# Recognition of a bacterial deaminase by a minibinder

The target was a bacterial 2-iminobutanoate/2-iminopropanoate deaminase: MTSPQRVTHDPDWYEPYRISLAIKANGLIFVSGQAGIDERGRTVAPDFETQAHRAFQNVRTVLGGSLADVVKVTIMVTDMSHLDRIVELRSEYFAPPYPADTLVQVAGLAQPDWLIEIDAIAVDPHFGGASV

The starting design was a 93-residue minibinder: MLTYELVKEGAFYIVIVRNENGNVVAFVEIPDFRKKKKLNAKINLLPQEKKEDGTVKIKIKTLTDYDDDKIKSEEDVLEYAKEKVVEFLKENR

The predicted pose of the binder on its target:
Amino acid sequence: MTSPQRVTHDPDWYEPYRISLAIKANGLIFVSGQAGIDERGRTVAPDFETQAHRAFQNVRTVLGGSLADVVKVTIMVTDMSHLDRIVELRSEYFAPPYPADTLVQVAGLAQPDWLIEIDAIAVDPHFGGASV
Amino acid sequence: MLTYELVKEGAFYIVIVRNENGNVVAFVEIPDFRKKKKLNAKINLLPQEKKEDGTVKIKIKTLTDYDDDKIKSEEDVLEYAKEKVVEFLKENR
């Protein structure tokens, strides 16, 4: 049994909201939902496309540079008209076998200008003293 | 001596930077010059020392001088990334 380990960055855009960017526990990494925000928590652009790319980028950053170990994602959008584009985005950021996925339209996200939020669960490649 | 590996993922080229021991010390995310998206380049510096509690803290900086008119090839991407790694390491030593 190992204690959970916090993932943080400098700057940490979620520390002011008392959220860890991610937690490593029991061989898994639980990534807090990432929006299309910069490292100071500011929304990068008003459009869906730019926010989506930045949200995927933020998940990659939180995981230390790779999406290859992601096994589950939840994608939250405020407008499901982007469904076909989201299917394409999955192939842009992931490779087969694709992560298990939930896609849902929500009434709103934590900030009113957020159009997409992505959380993820990944396998921790360093669990049990594996190489790095 | 640092080594540099270029990988393509999503809308980004990723330049992975390793030290002589093979450990990743930085990675640079550079928008794909063919996509013409309003995305910023970003550099991420991994710590050389592990904290007692196992916490990993990556230093992050958005690169505002990225110019997609001057970066037109994978070789250009790699050159830009190398320059930024040297600059950022000097700022954070």

The site spanned the target's strand from Q5 to D10, its helical surface from T50 to V62, a second helical patch at E92 and Y93, and neighbouring loops. All structures and outcomes described here were computed, not measured. Each variant was made from, and compared with, the best design so far, called the template.

## The binder's fourth and fifth strands and nearby loops

The first variant combined L39→F, T55→H and V56→S in the starting design, which had no reliable placement on the target. According to the prediction, it was worse at holding the target. Its placement was also uncertain, so contacts offered no explanation.

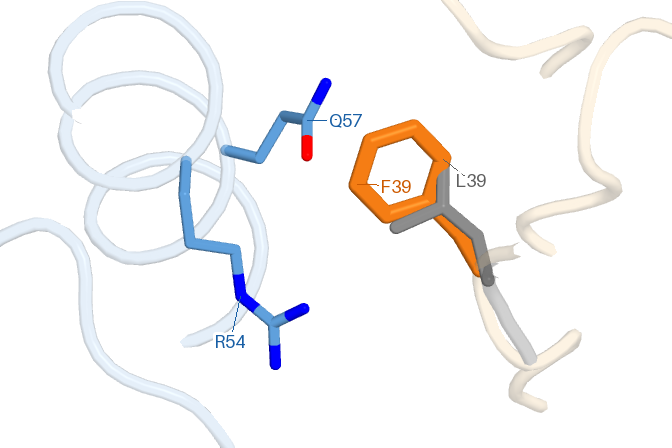
L39→F near target R54 and Q57, with the old binder laid onto the new pose; old side chains are gray, new ones orange and target residues blue. Each close-up shows one of several predicted models, with close polar atoms joined by dashes; the text counts only contacts that most of the models share.

The next variant carried N44→P, T55→I and I60→V, again at positions without defined contacts. Against the template, it was computed to be weaker. No dependable binding mode emerged.

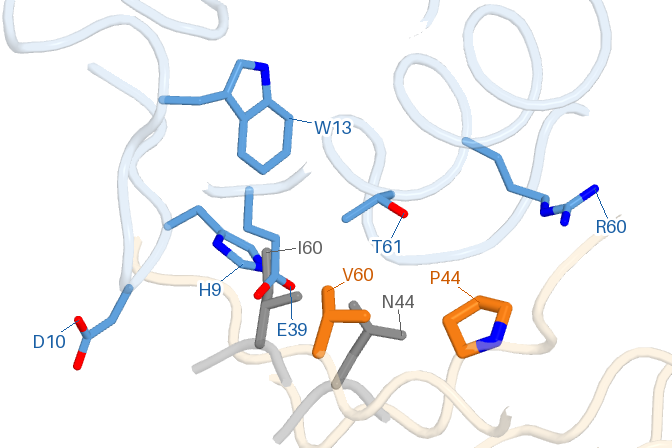
I60→V and N44→P, with target H9, W13, R60 and T61.

T55→Q, V56→L and I60→H were then tried on the same unplaced binder. Engagement was predicted to be preserved, but the docking stayed unresolved and the template was retained.

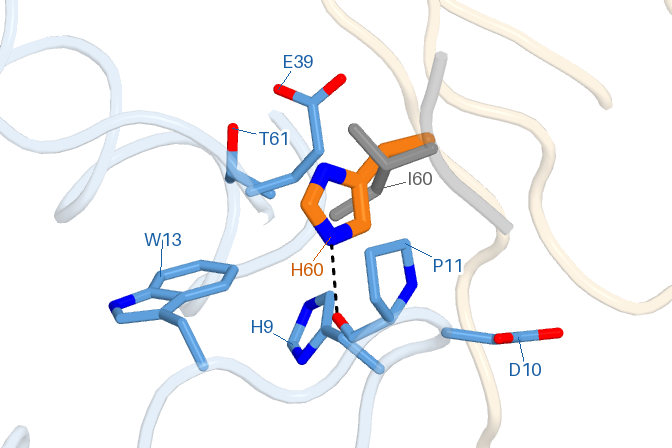
I60→H, with target H9, D10, P11 and W13.

K42→R replaced a fourth-strand lysine that had no established partner. Following this substitution, the binder was expected to bind more tightly, and it became the template. A defined pose appeared, with the arginine lying against target Q57 and hydrogen-bonding to N58 and T61. Its guanidinium group, which can donate several hydrogen bonds at once, probably anchored the binder despite the like charge of target R54 nearby.

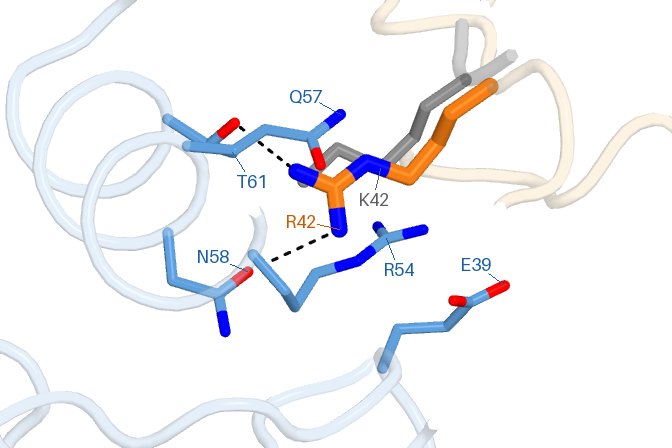
K42→R, with target R54, Q57, N58 and T61.

K37→I, N40→P and V56→L followed. The lysine had grazed target E49 and H53, the asparagine R54, and the valine T8 and H9. Predicted affinity was greatly improved, and all three were carried forward. Binder L56 formed backbone hydrogen bonds with target R6 and T8 and rested against K24, while binder L39 reached target V44. Pairing of the two strands plausibly drove the gain, though no single substitution could be credited.

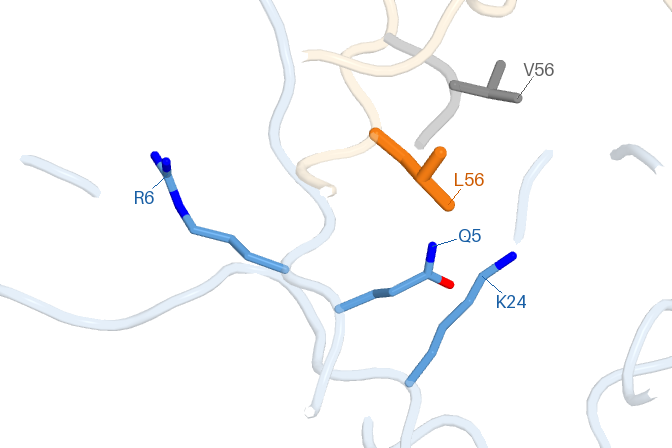
V56→L, with target Q5, R6 and K24.

## The target's helical face

L39→Q altered a loop leucine nestled against target V44, T50 and R54. The prediction made this binder far worse at holding the target. The glutamine kept T50 and hydrogen-bonded to R54 but lost V44, suggesting that a polar bond could not replace the nonpolar packing.

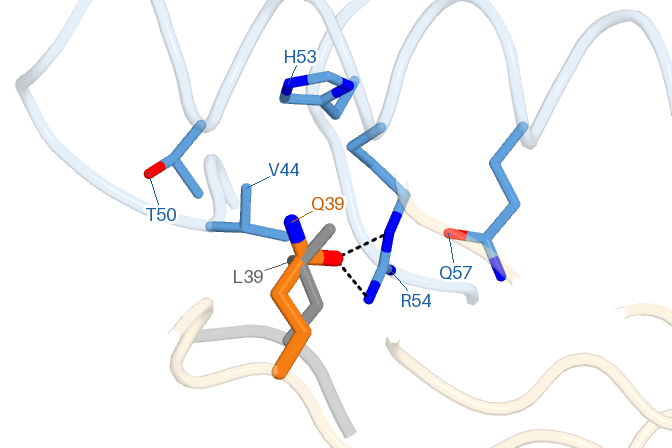
L39→Q, with target V44, T50 and R54.

E9→A shortened a first-strand glutamate that formed a salt bridge with target R60 and leaned on L67 and Y93. Relative to the template, modelled binding was much weaker. Only a backbone hydrogen bond to R60 was left at this position, and binder F12 lost target H53. Alanine apparently lacked both the charge and the reach required.

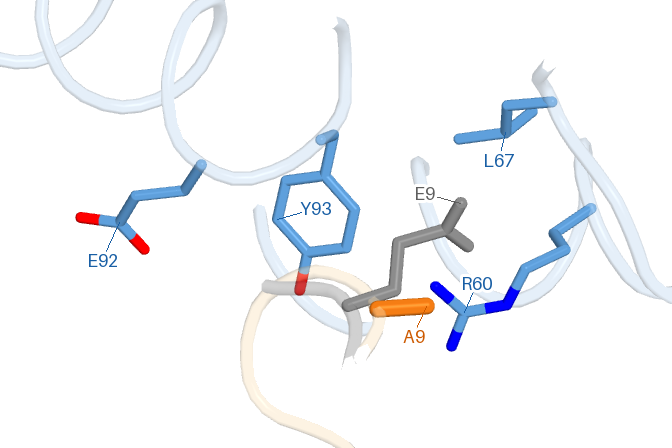
E9→A, with target R60, L67 and Y93.

I37→Y, R42→Y and L46→Q came together. The isoleucine and leucine had brushed target H53 and G64, respectively, and the arginine had bonded to N58 and T61. Engagement was predicted to be impaired. All three new side chains packed against the target, but the hydrogen bonds from position 42 disappeared, as did one from binder E29 to target T61. The lost polar network may have outweighed the added packing.

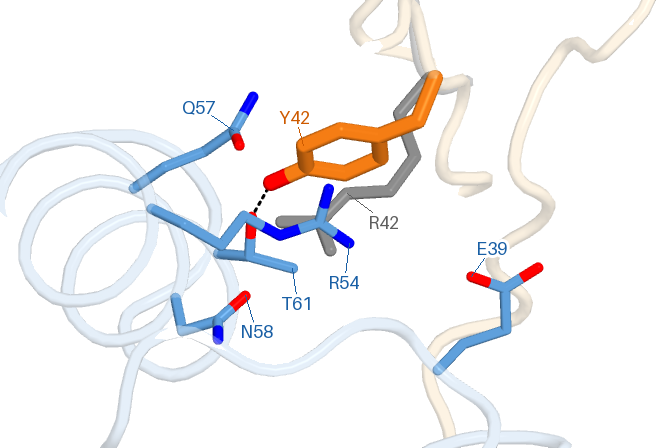
R42→Y, with target R54, Q57, N58 and T61.

E9→P revisited the glutamate paired with target R60. This binder was expected to bind far less tightly. Like alanine, proline made only a backbone hydrogen bond to R60. It can also distort a strand, but the missing glutamate side chain was the simpler explanation for both results.

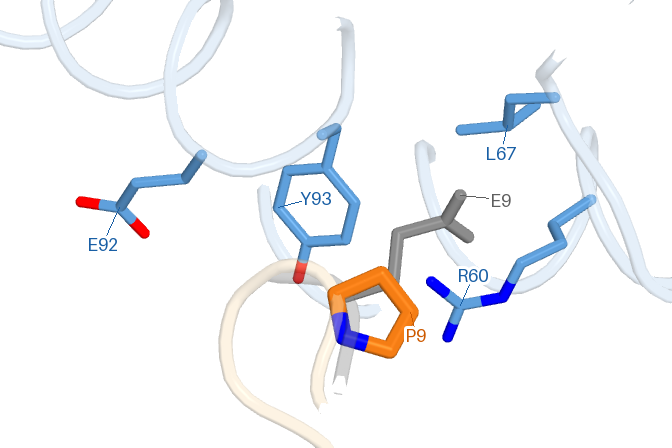
E9→P, with target R60, L67 and Y93.

## The paired strands and the adjoining helices

T55→D, L56→V and I58→L changed residues along the target's strand. The threonine had touched target R6 and T8, while the other two made backbone bonds to R6, T8 and D10 and touched K24 and H9. Computed affinity was essentially unchanged, and the template stayed. The aspartate gained a salt bridge to target R6, though binder I60 lost target W13. The backbone bonds survived, suggesting that the pairing tolerated exchanges among aliphatic side chains.

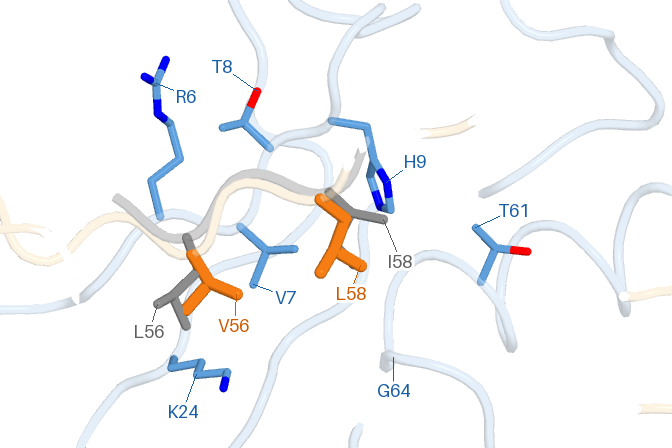
I58→L and L56→V, with target R6, V7, T8, H9 and K24.

The next variant carried E29→Q, R42→E and K57→H. The glutamate had formed a salt bridge with target R60 and bonded to Q57 and T61, the arginine had bonded to N58 and T61, and the lysine had lain against T8 and D10. According to the prediction, the binder held the target less well. Binder H57 kept its contacts, but Q29 offered target R60 only a hydrogen bond. Binder E42 formed a salt bridge with target R54, yet sat near the like-charged E39 and abandoned N58 and T61. Charge pairing with R54 seemingly did not repay these losses.

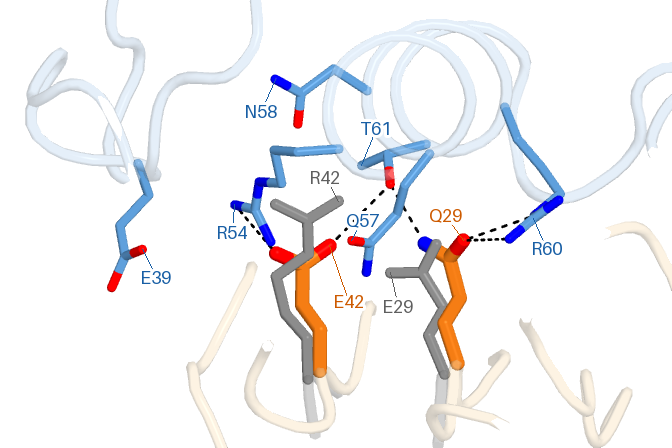
R42→E and E29→Q, with target E39, R54, N58, R60 and T61.

G10→K, L39→K and I58→K placed lysines at a backbone contact with target E92, the patch around V44, and the strand pairing beside H9. Against the template, the variant was predicted to be much weaker. It could no longer be placed reliably. A charge on the nonpolar patch was one possible cause among the three changes.

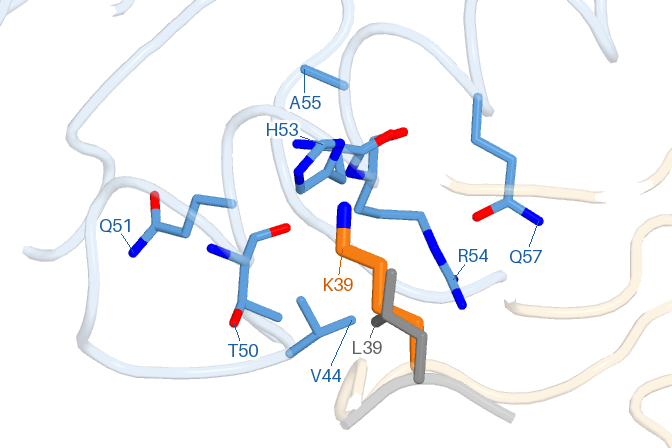
L39→K, with the variant laid onto the earlier design's pose, near target V44, T50 and R54.

E9→L, F12→L and R42→E replaced a partner of target R60, a ring resting on H53 and Q57, and the hydrogen-bond donor to N58 and T61. Engagement was computed to be severely impaired. No trustworthy pose remained, perhaps because two polar anchors had been removed at once.

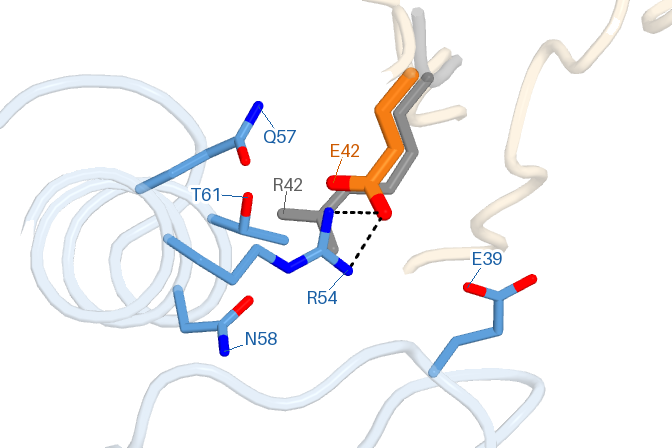
R42→E, with target E39, R54, N58 and T61.

L39→S, L56→R and K59→A affected the leucine on target V44, the leucine paired with R6 and T8, and a lysine skimming D10. The resulting binder was expected to bind far less tightly. The serine hydrogen-bonded to target R54 but lost the packing, much as glutamine had. Binder R56 merely grazed target H9, and the backbone bonds to R6 and T8 were gone. Damage to either region could have accounted for the drop.

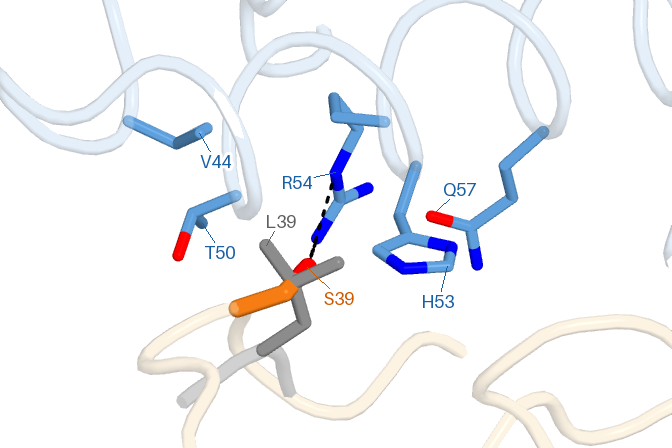
L39→S, with target V44, T50 and R54.

## The rim and centre of the interface

D69→L changed a loop aspartate with no persistent target contact. Predicted affinity was about the same, and the substitution was not kept. The leucine also stayed clear of the target, which likely explained the indifference.

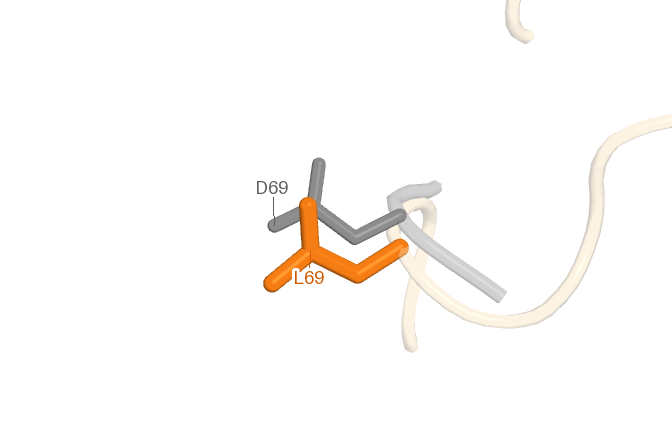
D69→L, with no target residue close enough to be drawn.

E9→M, F12→Q and L56→T replaced residues touching target R60, H53 and K24, among others. The prediction left the binder far worse at holding the target. The methionine still lay against target R60, L67 and Y93, but without a salt bridge. The glutamine traded ring packing for a hydrogen bond to R60, and the threonine kept its backbone bonds but lost K24. The result was consistent with a need for charge at binder position 9, although the other substitutions may have contributed.

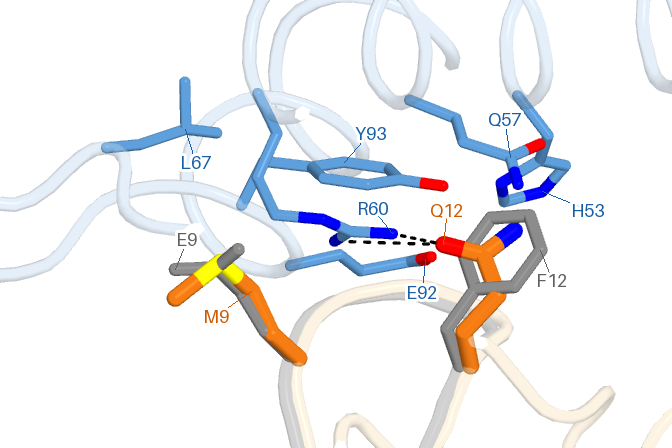
E9→M and F12→Q, with target H53, Q57, R60 and Y93.

N23→Q, L39→D and R42→P altered an asparagine with no lasting contact, the leucine against target V44, T50 and R54, and the arginine bonded to N58 and T61. Compared with the template, modelled binding was much weaker. The glutamine remained uninvolved, the aspartate kept only V44, and the proline made no hydrogen bonds to the target. Contacts shifted elsewhere too, suggesting that the binder had slipped without these two anchors.

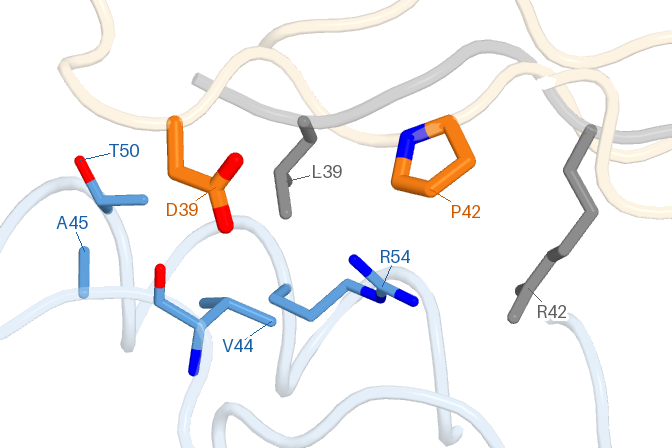
L39→D and R42→P, with the old binder laid onto the new pose, near target V44, T50 and R54.

T62→S removed a methyl group from a threonine hydrogen-bonded to target E39. Engagement was predicted to be preserved, and the template stood. The serine kept that bond and added one through its backbone, so the methyl appeared dispensable.

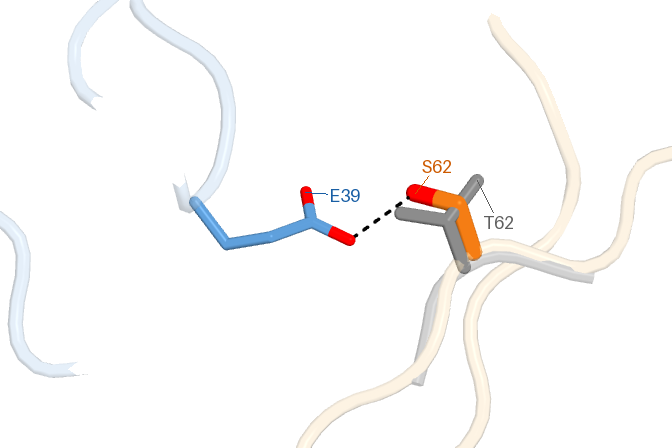
T62→S, with target E39.

V24→I, K50→P and I58→M changed a valine with no regular contact, a lysine brushing target Q5, and the paired isoleucine beside H9. Following these substitutions, the binder was expected to bind more tightly, and all three were adopted. The methionine retained the backbone bonds and extended to target G64, which binder I24 also grazed, while P50 still only brushed Q5. Binder G54 gained a backbone bond to target Q5, and binder I60 reached target P11. Fuller packing along the paired strands was a plausible cause, but the individual contributions were not separated.

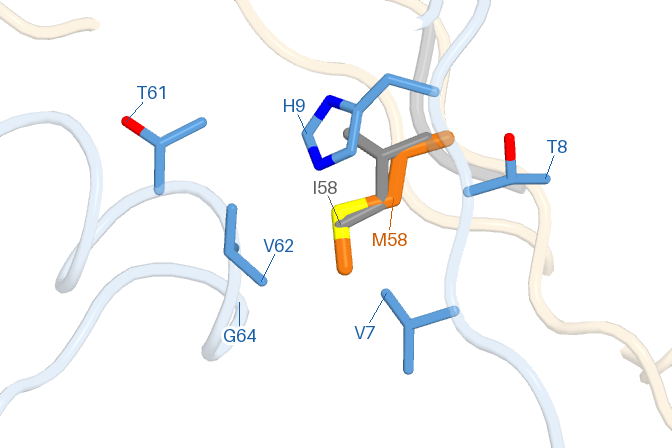
I58→M, with target T8, H9 and G64.

## The interface as a whole

The best design overall carried V24→I, K37→I, N40→P, K42→R, K50→P, V56→L and I58→M. It had a confidently modelled interface and was predicted to bind far better than the start.

Its sequence was: MLTYELVKEGAFYIVIVRNENGNIVAFVEIPDFRKKIKLPARINLLPQEPKEDGTLKMKIKTLTDYDDDKIKSEEDVLEYAKEKVVEFLKENR

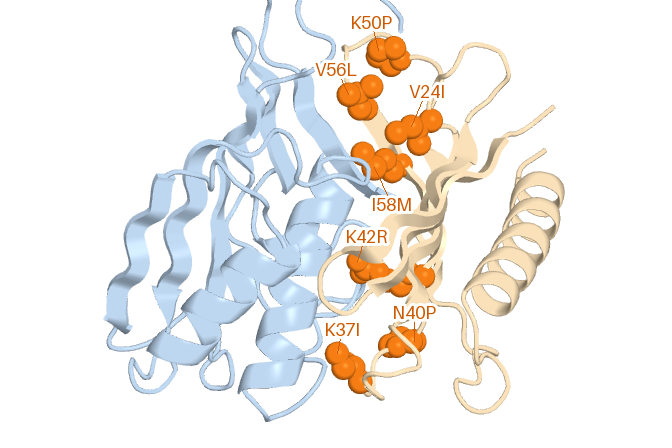
The final complex, with the target pale blue, the binder pale orange and side chains that differ from the start as orange spheres.

The predictions favored three side-chain anchors on the binder: glutamate at 9 to pair with target R60, leucine at 39 against target V44, T50 and R54, and arginine at 42 to bond with target N58 and T61. Each was supported by a single-substitution variant. Binder F12, against target H53, Q57 and Y93, and binder E29, a second partner for target R60, also belonged to the favored arrangement, though neither was tested alone.

Along the target's strand, the models favored backbone pairing from binder positions 56, 58 and 60 to target R6, T8 and D10, with nonpolar side chains filling the space alongside. Binder positions 62 and 69 tolerated the changes tried. The predictions argued against removing the charge at 9, placing polar or charged residues at 39, giving up the arginine at 42, and, less certainly, introducing basic side chains at 56 or 58.